Nanobody variants against an antitoxin domain protein

The target is the antitoxin Xre/MbcA/ParS-like toxin-binding domain-containing protein from Alphaproteobacteria.

Target sequence: MAGSPKAVKGTVGTRRSSRTGHLASGQFSLAGSGSFVMRFMDTGGIVDVDRVADAFHMSKGQLAETAGLGAATVSKADRRTSPRAQTRVTEMLEIISRIREWAGGEAQAMAWYRSQPIPALDGRTPEALVKSGKAGAVRDYLDHLALGGFA

Starting nanobody, numbered sequentially along the chain: QVQLVESGGGLVQAGGSLRLSCAASGRTSRISGMAWFRRAPGKEREFVAAITWTAGTTSYTDSVKGRFTISRDHAKNTVSLQMNSLRPEDTAVYYCAAKTLRIFTGELTISWGQGTRVTVSA

In silico complex, binder last:
């Protein structure tokens, strides 16, 4: 039951999306990461898989693999809006939003997400960790990188 | 390279408030977090507060929790420190720091401002 904060107009590659997301409640306040994810949402607060695939220059099949979803799940309108599909895509986007500037851009952030082993997490990639339900471990690691080493 | 300019320091009575601000310029695109440190007379520089740039996760040293609030403004590339219920022991030069990170190599750089003086009188 997440109310959409607002409709997004002029998102990456889809400037004509005019539907306003409904800011009916303050159930969640999404700092920084939420702003990035909202760029891909329609007026109902649903992440538009086509916008995500386009922004990262991926096929829907590649996006499905990256998010740990079946190819049919991302290609069929009623399945790609399911809670499971939305959770997986949102977790991926939230992590990408945290590191996109550190990677040098959104495409580079996706490459990091899919391919970069993290030695501190047993050499697993962010993609593998998120697909196995360990998005929290990735977020903790990123907080450590962002805050640790001051001094 | 990132340049940092602090502002907002001054003289204030105990119990009072000040708001420090730090503007970042230059190559700011890889900033991963920003922080405030302070150096009291005769003491080493110590951590005060930090905030992650994208997620907004904060950390504070114990002596300032509940009194100080760190925040950031992405549009202005600034970090601020709201200091309430100030005590004489908060007297110090306050320094802004910015951490930049290249995530593929793990390279990090910390840039420092020149500092702004805060004096809290009894």

Every structure and every effect on binding here is computed rather than measured.

1. We begin by mutating the binder's isoleucine 31 to tyrosine, in CDR1. The modelled interaction gets much stronger, and this design becomes the running best. Both residues hydrogen-bond to target Trp102 through their backbone, so the local contacts do not explain the gain. Farther away, binder Lys99 gains a hydrogen bond to the backbone of target Ala146, which may contribute.

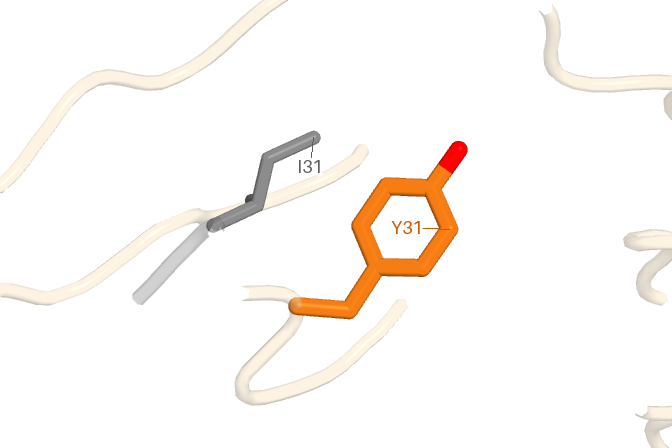
Isoleucine 31 to tyrosine, with the old side chain gray and the new one orange; target residues, blue in close-ups, are too distant to appear here. Each close-up shows one of several predicted models, with close polar atoms joined by dashes; a bond that most other predictions lack is treated as absent in the text.

2. Next come arginine 30 to glycine and tyrosine 31 to phenylalanine in CDR1, with phenylalanine 104 to proline in CDR3. Together they are predicted to stabilize the complex, and all three carry forward. Where Arg30 only grazes the target, the Gly30 backbone hydrogen-bonds to target Glu101, and Phe31 keeps the bond to Trp102. Pro104 gives up packing against target Ala103, Gln108 and Trp112. The binder shifts, its Ser32 and His74 bonding to the target backbone at Ala146 and Ala31 respectively, while Lys99 loses its bond to Ala146. No single mutation can take the credit.

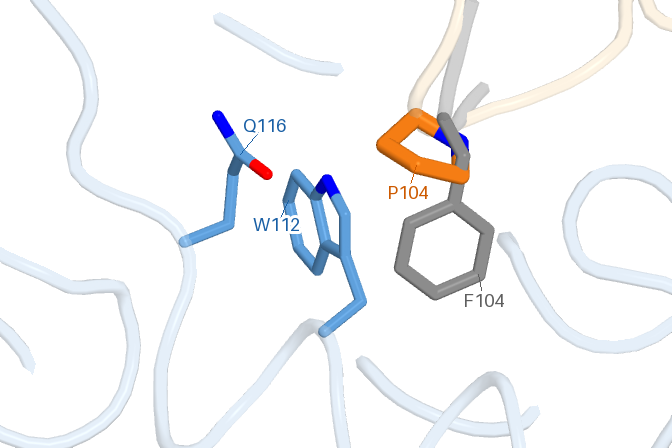
Phenylalanine 104 to proline near target Trp112 and Gln116, with the old binder laid onto the new pose.

3. In CDR3, we take isoleucine 103 to phenylalanine. The modelled interaction gets much weaker. Ile103 nestles among target Ile99, Trp102, Ala103 and Trp112, with a backbone-to-backbone hydrogen bond to Trp102. Phenylalanine keeps all of this and also reaches target Leu145, but the binder moves and its His74 loses the bond to target Ala31. The ring may be too bulky for this hydrophobic patch.

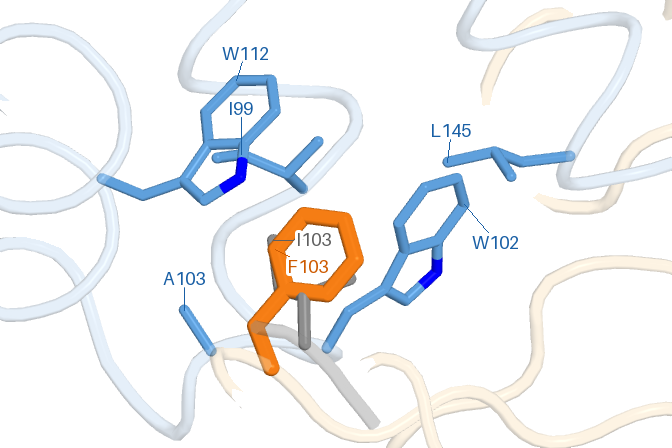
Isoleucine 103 to phenylalanine among target Ile99, Trp102, Ala103, Trp112 and Leu145.

4. Mutating serine 32 to glycine, in CDR1, is predicted to destabilize the complex greatly. Serine rests against target Trp102 and Ala146 and hydrogen-bonds to the Ala146 backbone. The glycine design cannot be placed reliably, so its contacts are unknown, but losing the hydroxyl and loosening the loop are plausible costs.

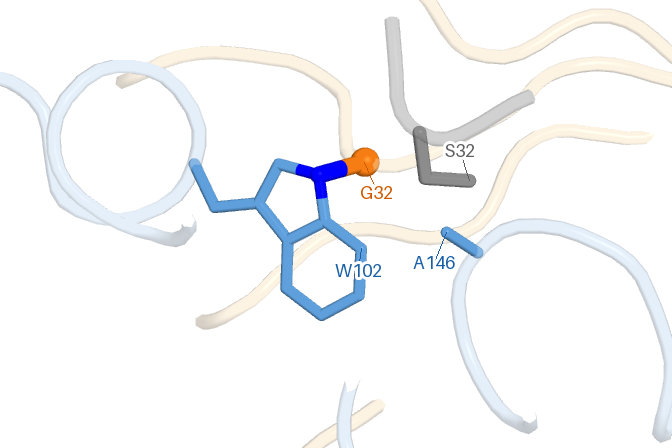
Serine 32 to glycine beside target Trp102 and Ala146.

5. With leucine 101 to aspartate, in CDR3, the modelled interaction becomes far weaker. Leucine lies against target Trp102 and Leu145, and no dependable binding geometry emerges for its replacement. A charged carboxylate probably sheds water at great cost beside these nonpolar side chains.

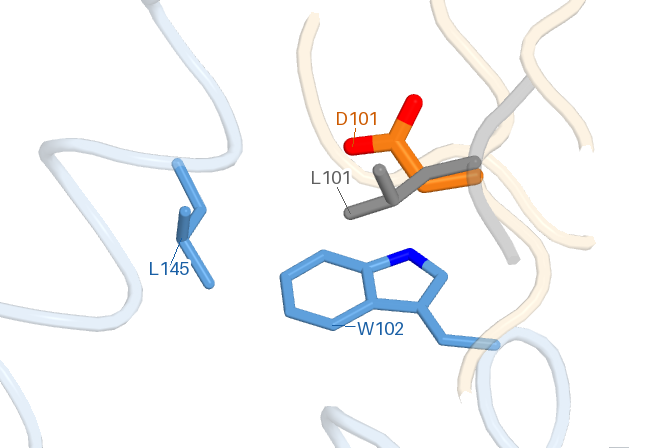
Leucine 101 to aspartate beside target Trp102 and Leu145.

6. Further along CDR3, leucine 108 to tyrosine is predicted to stabilize the complex, and it joins the running best. Leucine has no consistent partner, whereas tyrosine lies against target Gly149. Glycine leaves its backbone exposed, which may suit a flat ring. The gain comes despite a shift that separates binder Thr54 from target Gly32 and binder His74 from target Ala31.

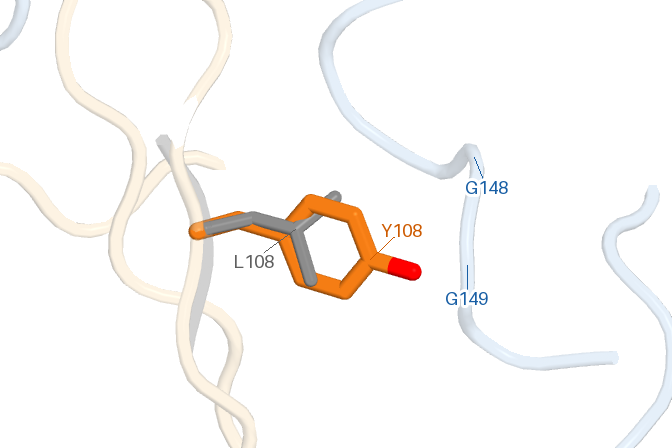
Leucine 108 to tyrosine with target Gly148 and Gly149.

7. Now we change serine 32 to valine, and the modelled interaction weakens sharply. Valine still touches target Trp102 and Ala146 but has no hydroxyl to bond with the Ala146 backbone. The binder repositions, bringing its Phe47 onto target Phe150 while Gly30 and Phe31 lose their backbone bonds to the target. This suggests that serine helps seat CDR1.

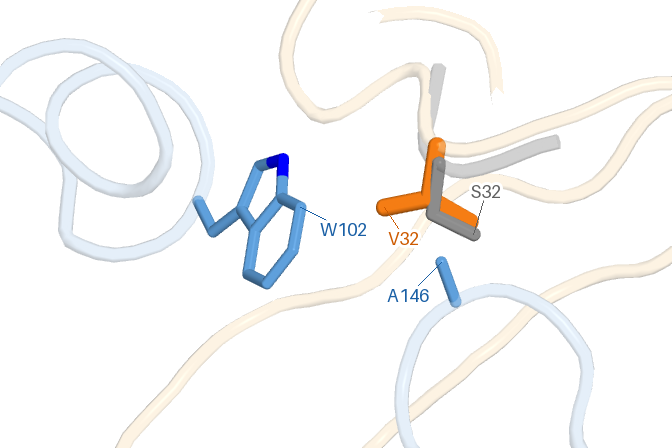
Serine 32 to valine near target Trp102 and Ala146, with the old binder laid onto the new pose.

8. In CDR2, isoleucine 51 to tryptophan is predicted to destabilize the complex severely. Isoleucine only brushes target Leu147, and the new design has no trustworthy placement, so contacts explain little. The large indole might disturb the nanobody's own packing.

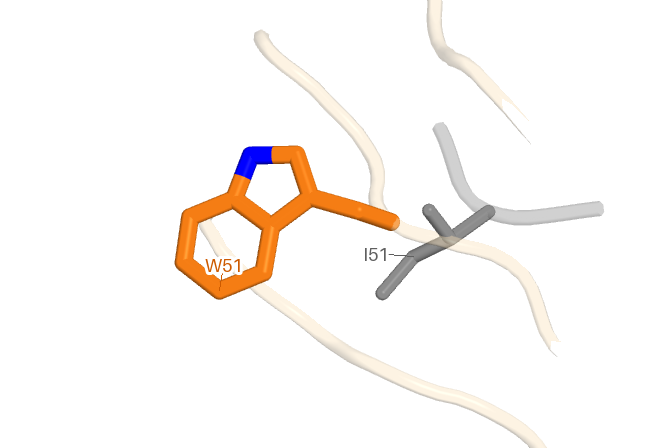
Isoleucine 51 to tryptophan, with no target residue near enough to draw.

9. We return to isoleucine 103 to phenylalanine, now with Tyr108 present. The modelled interaction gets weaker. Again the ring keeps isoleucine's contacts, adds target Leu145 and comes with a shift, this time parting the binder's framework Trp112 from target Pro5. Touching more residues need not mean fitting them better.

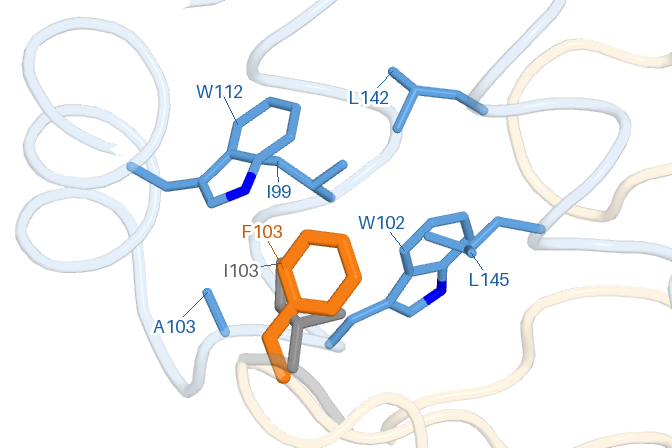
Isoleucine 103 to phenylalanine among target Ile99, Trp102, Trp112 and Leu145, with the old binder laid onto the new pose.

10. This design combines glycine 56 to threonine and serine 59 to phenylalanine in CDR2 with leucine 101 to threonine in CDR3. The predicted destabilization is large. Neither CDR2 position has a steady partner beforehand; Thr56 gains only glancing contacts, and Phe59 nothing lasting. Thr101 scarcely reaches target Trp102 and Leu145, while binder Thr52 loses target Asp143 and Ala146, and binder Thr54 loses target Arg98. Losing leucine's hydrophobic cover would agree with design 5, but the effects cannot be separated.

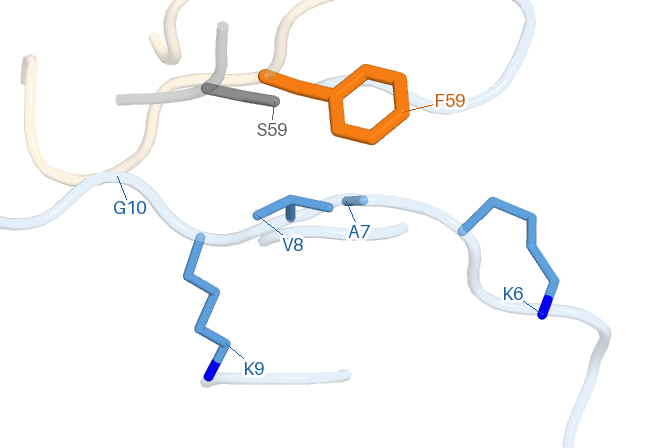
Serine 59 to phenylalanine with the target stretch from Lys6 to Gly10.

11. Taking isoleucine 103 to tryptophan makes the modelled interaction much weaker. The indole meets the same target residues as phenylalanine does, but the binder shifts and the backbone bond from position 103 to target Trp102 disappears. Both aromatic replacements point to a site that prefers a compact aliphatic side chain.

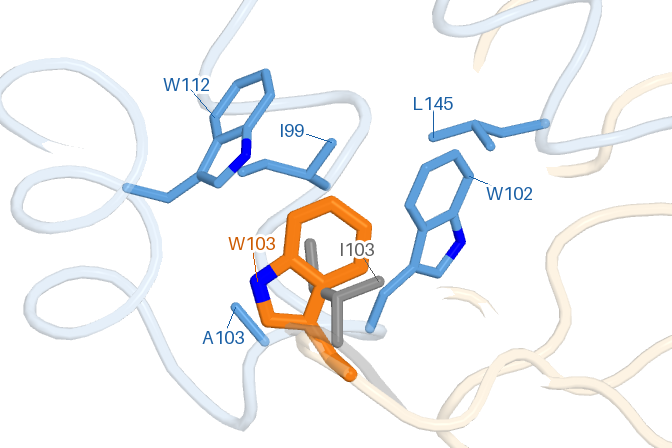
Isoleucine 103 to tryptophan among target Ile99, Trp102, Ala103, Trp112 and Leu145.

12. Here each CDR receives a mutation: serine 32 to lysine, serine 59 to tryptophan and isoleucine 110 to alanine. The set is predicted to destabilize the complex strongly, and its binding geometry is uncertain. Ser59 has no regular contact to lose, but the Ser32 hydroxyl is gone, as is most of the Ile110 side chain that covers target Phe150. Either loss, or the added bulk, could be responsible.

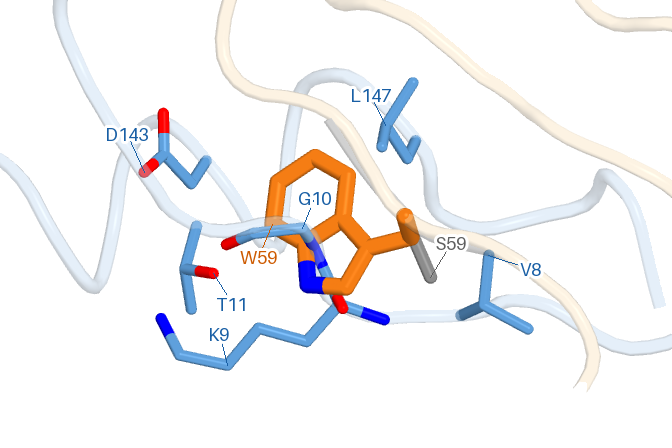
Serine 59 to tryptophan near target Val8 to Thr11, Asp143 and Leu147, with the variant laid onto the earlier pose.

13. With phenylalanine 31 to leucine, the modelled interaction is about unchanged, and the running best keeps phenylalanine. The backbone bond to target Trp102 gives way to faint contact with Glu101 and Trp102. In this setting, neither that bond nor the ring appears essential.

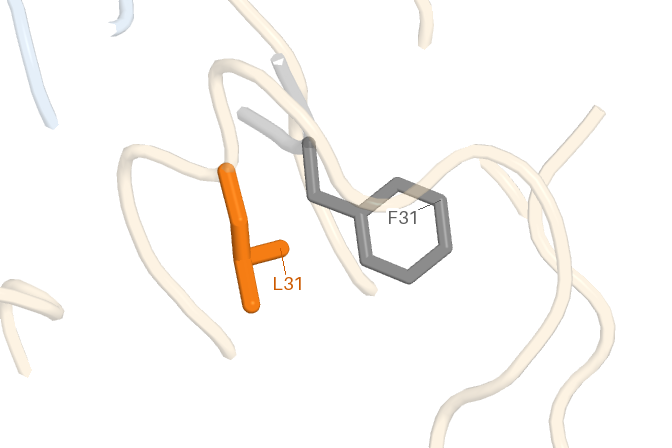
Phenylalanine 31 to leucine, with no target residue near enough to draw.

14. Changing serine 32 to proline leaves the modelled interaction far weaker. Proline stays against target Trp102 and Ala146 but cannot donate a hydrogen bond, and it constrains the loop's backbone. The binder shifts: its Phe31 loses the bond to Trp102, and its Ala50 and Ala55 leave target Leu147 and Arg98. New contacts with target Ala31 and Gln116 apparently do not compensate.

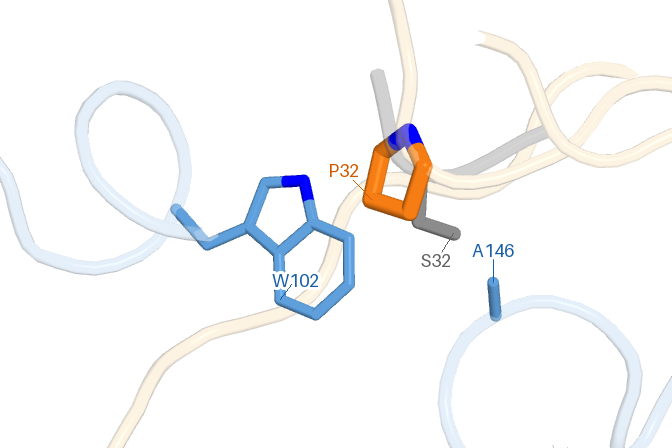
Serine 32 to proline beside target Trp102 and Ala146.

15. In CDR3, lysine 99 to valine is predicted to destabilize the complex greatly. Lysine runs along target Ala146, Gly148 and Phe150 and hydrogen-bonds to the backbone of Leu145 and Gly148, where a helix ends. The valine design finds no reliable arrangement, presumably because it lacks both the reach and the amino group to meet those carbonyls.

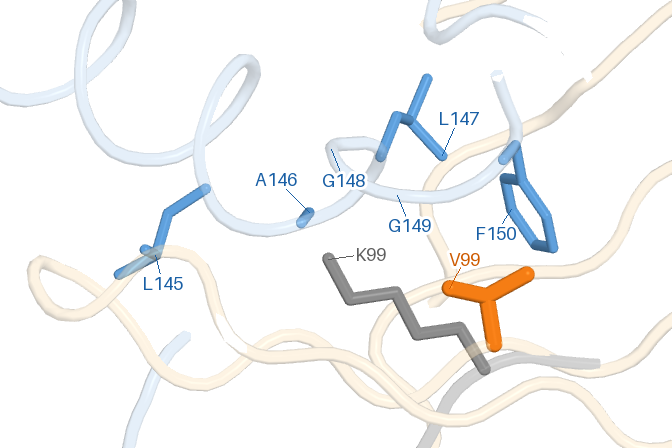
Lysine 99 to valine along target Leu145 to Phe150, with the variant laid onto the earlier pose.

16. Mutating threonine 58 to asparagine, in CDR2, makes little difference to the predicted stability and is not carried forward. Neither residue holds a steady contact with the target, which probably explains why this exchange of polar side chains is tolerated.

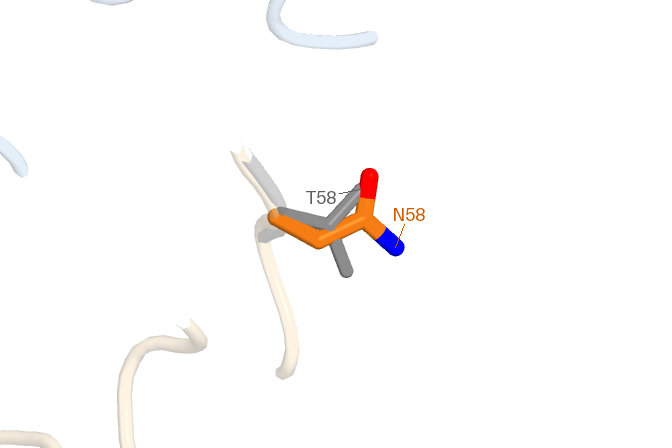
Threonine 58 to asparagine, with the old binder laid onto the new pose and no target residue near enough to draw.

17. We combine serine 32 to isoleucine, proline 104 to phenylalanine and isoleucine 110 to valine. The modelled interaction gets much weaker. Phe104 regains target Ala103, Gln108 and Trp112, Val110 still meets target Phe150, and Tyr108 adds a bond to the backbone of target Gly149. However, the shifted binder loses the bonds from positions 32 and 30 to target Ala146 and Glu101, plus some CDR2 packing. The single mutations at position 32 make Ile32 a suspect, though this design does not isolate it.

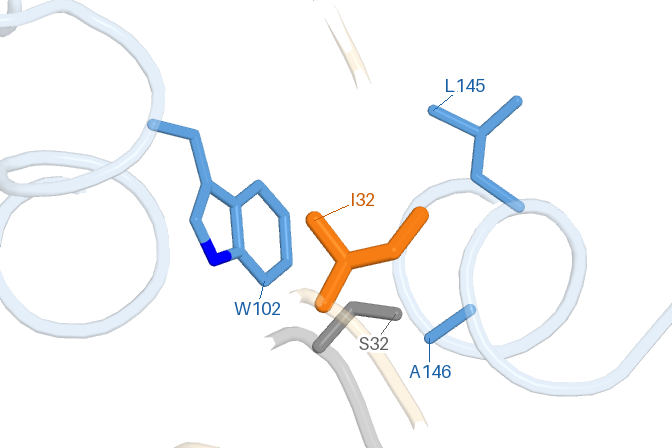
Serine 32 to isoleucine with target Trp102, Leu145 and Ala146.

18. Serine 32 to tyrosine and glycine 33 to methionine in CDR1, with isoleucine 51 to tyrosine in CDR2, are predicted to destabilize the complex heavily. In the running best, Ser32 bonds to target Ala146, Gly33 skims target Ala146, Leu147 and Phe150, and Ile51 just reaches Leu147. The new design cannot be positioned with confidence. All three residues grow, so crowding is a reasonable guess.

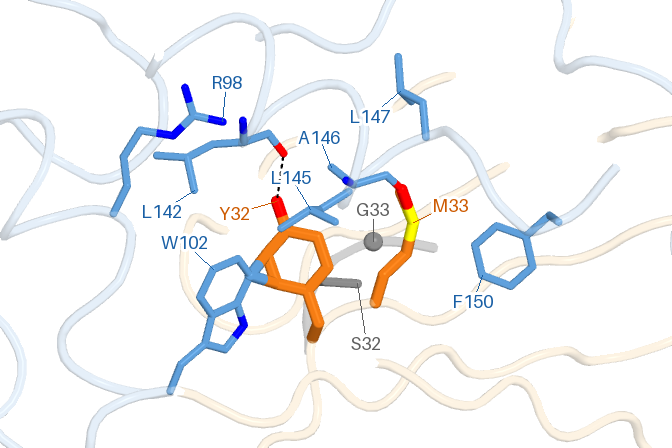
Serine 32 to tyrosine and glycine 33 to methionine near target Arg98, Trp102, Ala146, Leu147 and Phe150.

The best of the series is design 6, which differs from the start by Gly30, Phe31, Pro104 and Tyr108. Its interface is confidently predicted, and its modelled interaction is much stronger than that of the starting nanobody.

Its sequence: QVQLVESGGGLVQAGGSLRLSCAASGRTSGFSGMAWFRRAPGKEREFVAAITWTAGTTSYTDSVKGRFTISRDHAKNTVSLQMNSLRPEDTAVYYCAAKTLRIPTGEYTISWGQGTRVTVSA

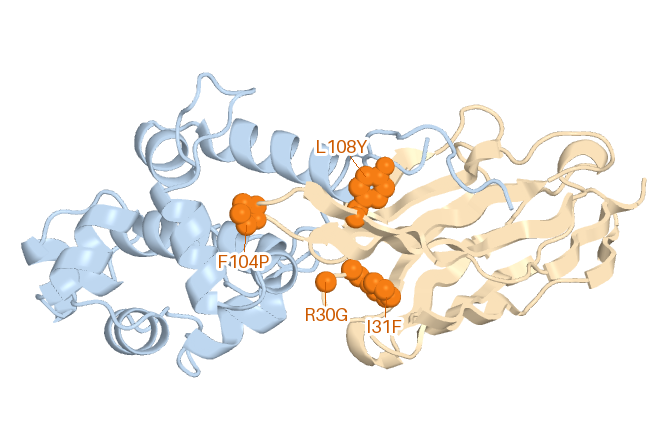
The whole final complex, with the target pale blue, the binder pale orange and the side chains that differ from the start as orange spheres.

So what does this target want from a binder? Around target Trp102 and Leu145, the predictions favor aliphatic side chains, as in binder Leu101 and Ile103. Along the target backbone from Leu145 to Gly148, they favor well-placed hydrogen-bond donors: a small serine at binder position 32 and a long lysine at 99. The best design also surrounds target Phe150 with binder Ala35, Phe37, Ala97 and Ile110, lays Tyr108 against target Gly149, and meets target Arg98, Asp143 and Leu147 with small CDR2 residues.

The predictions leave some freedom at binder positions 31 and 58. They argue against replacing Ser32 or Lys99, putting a short polar residue at 101, or introducing an aromatic ring at 51 or 103.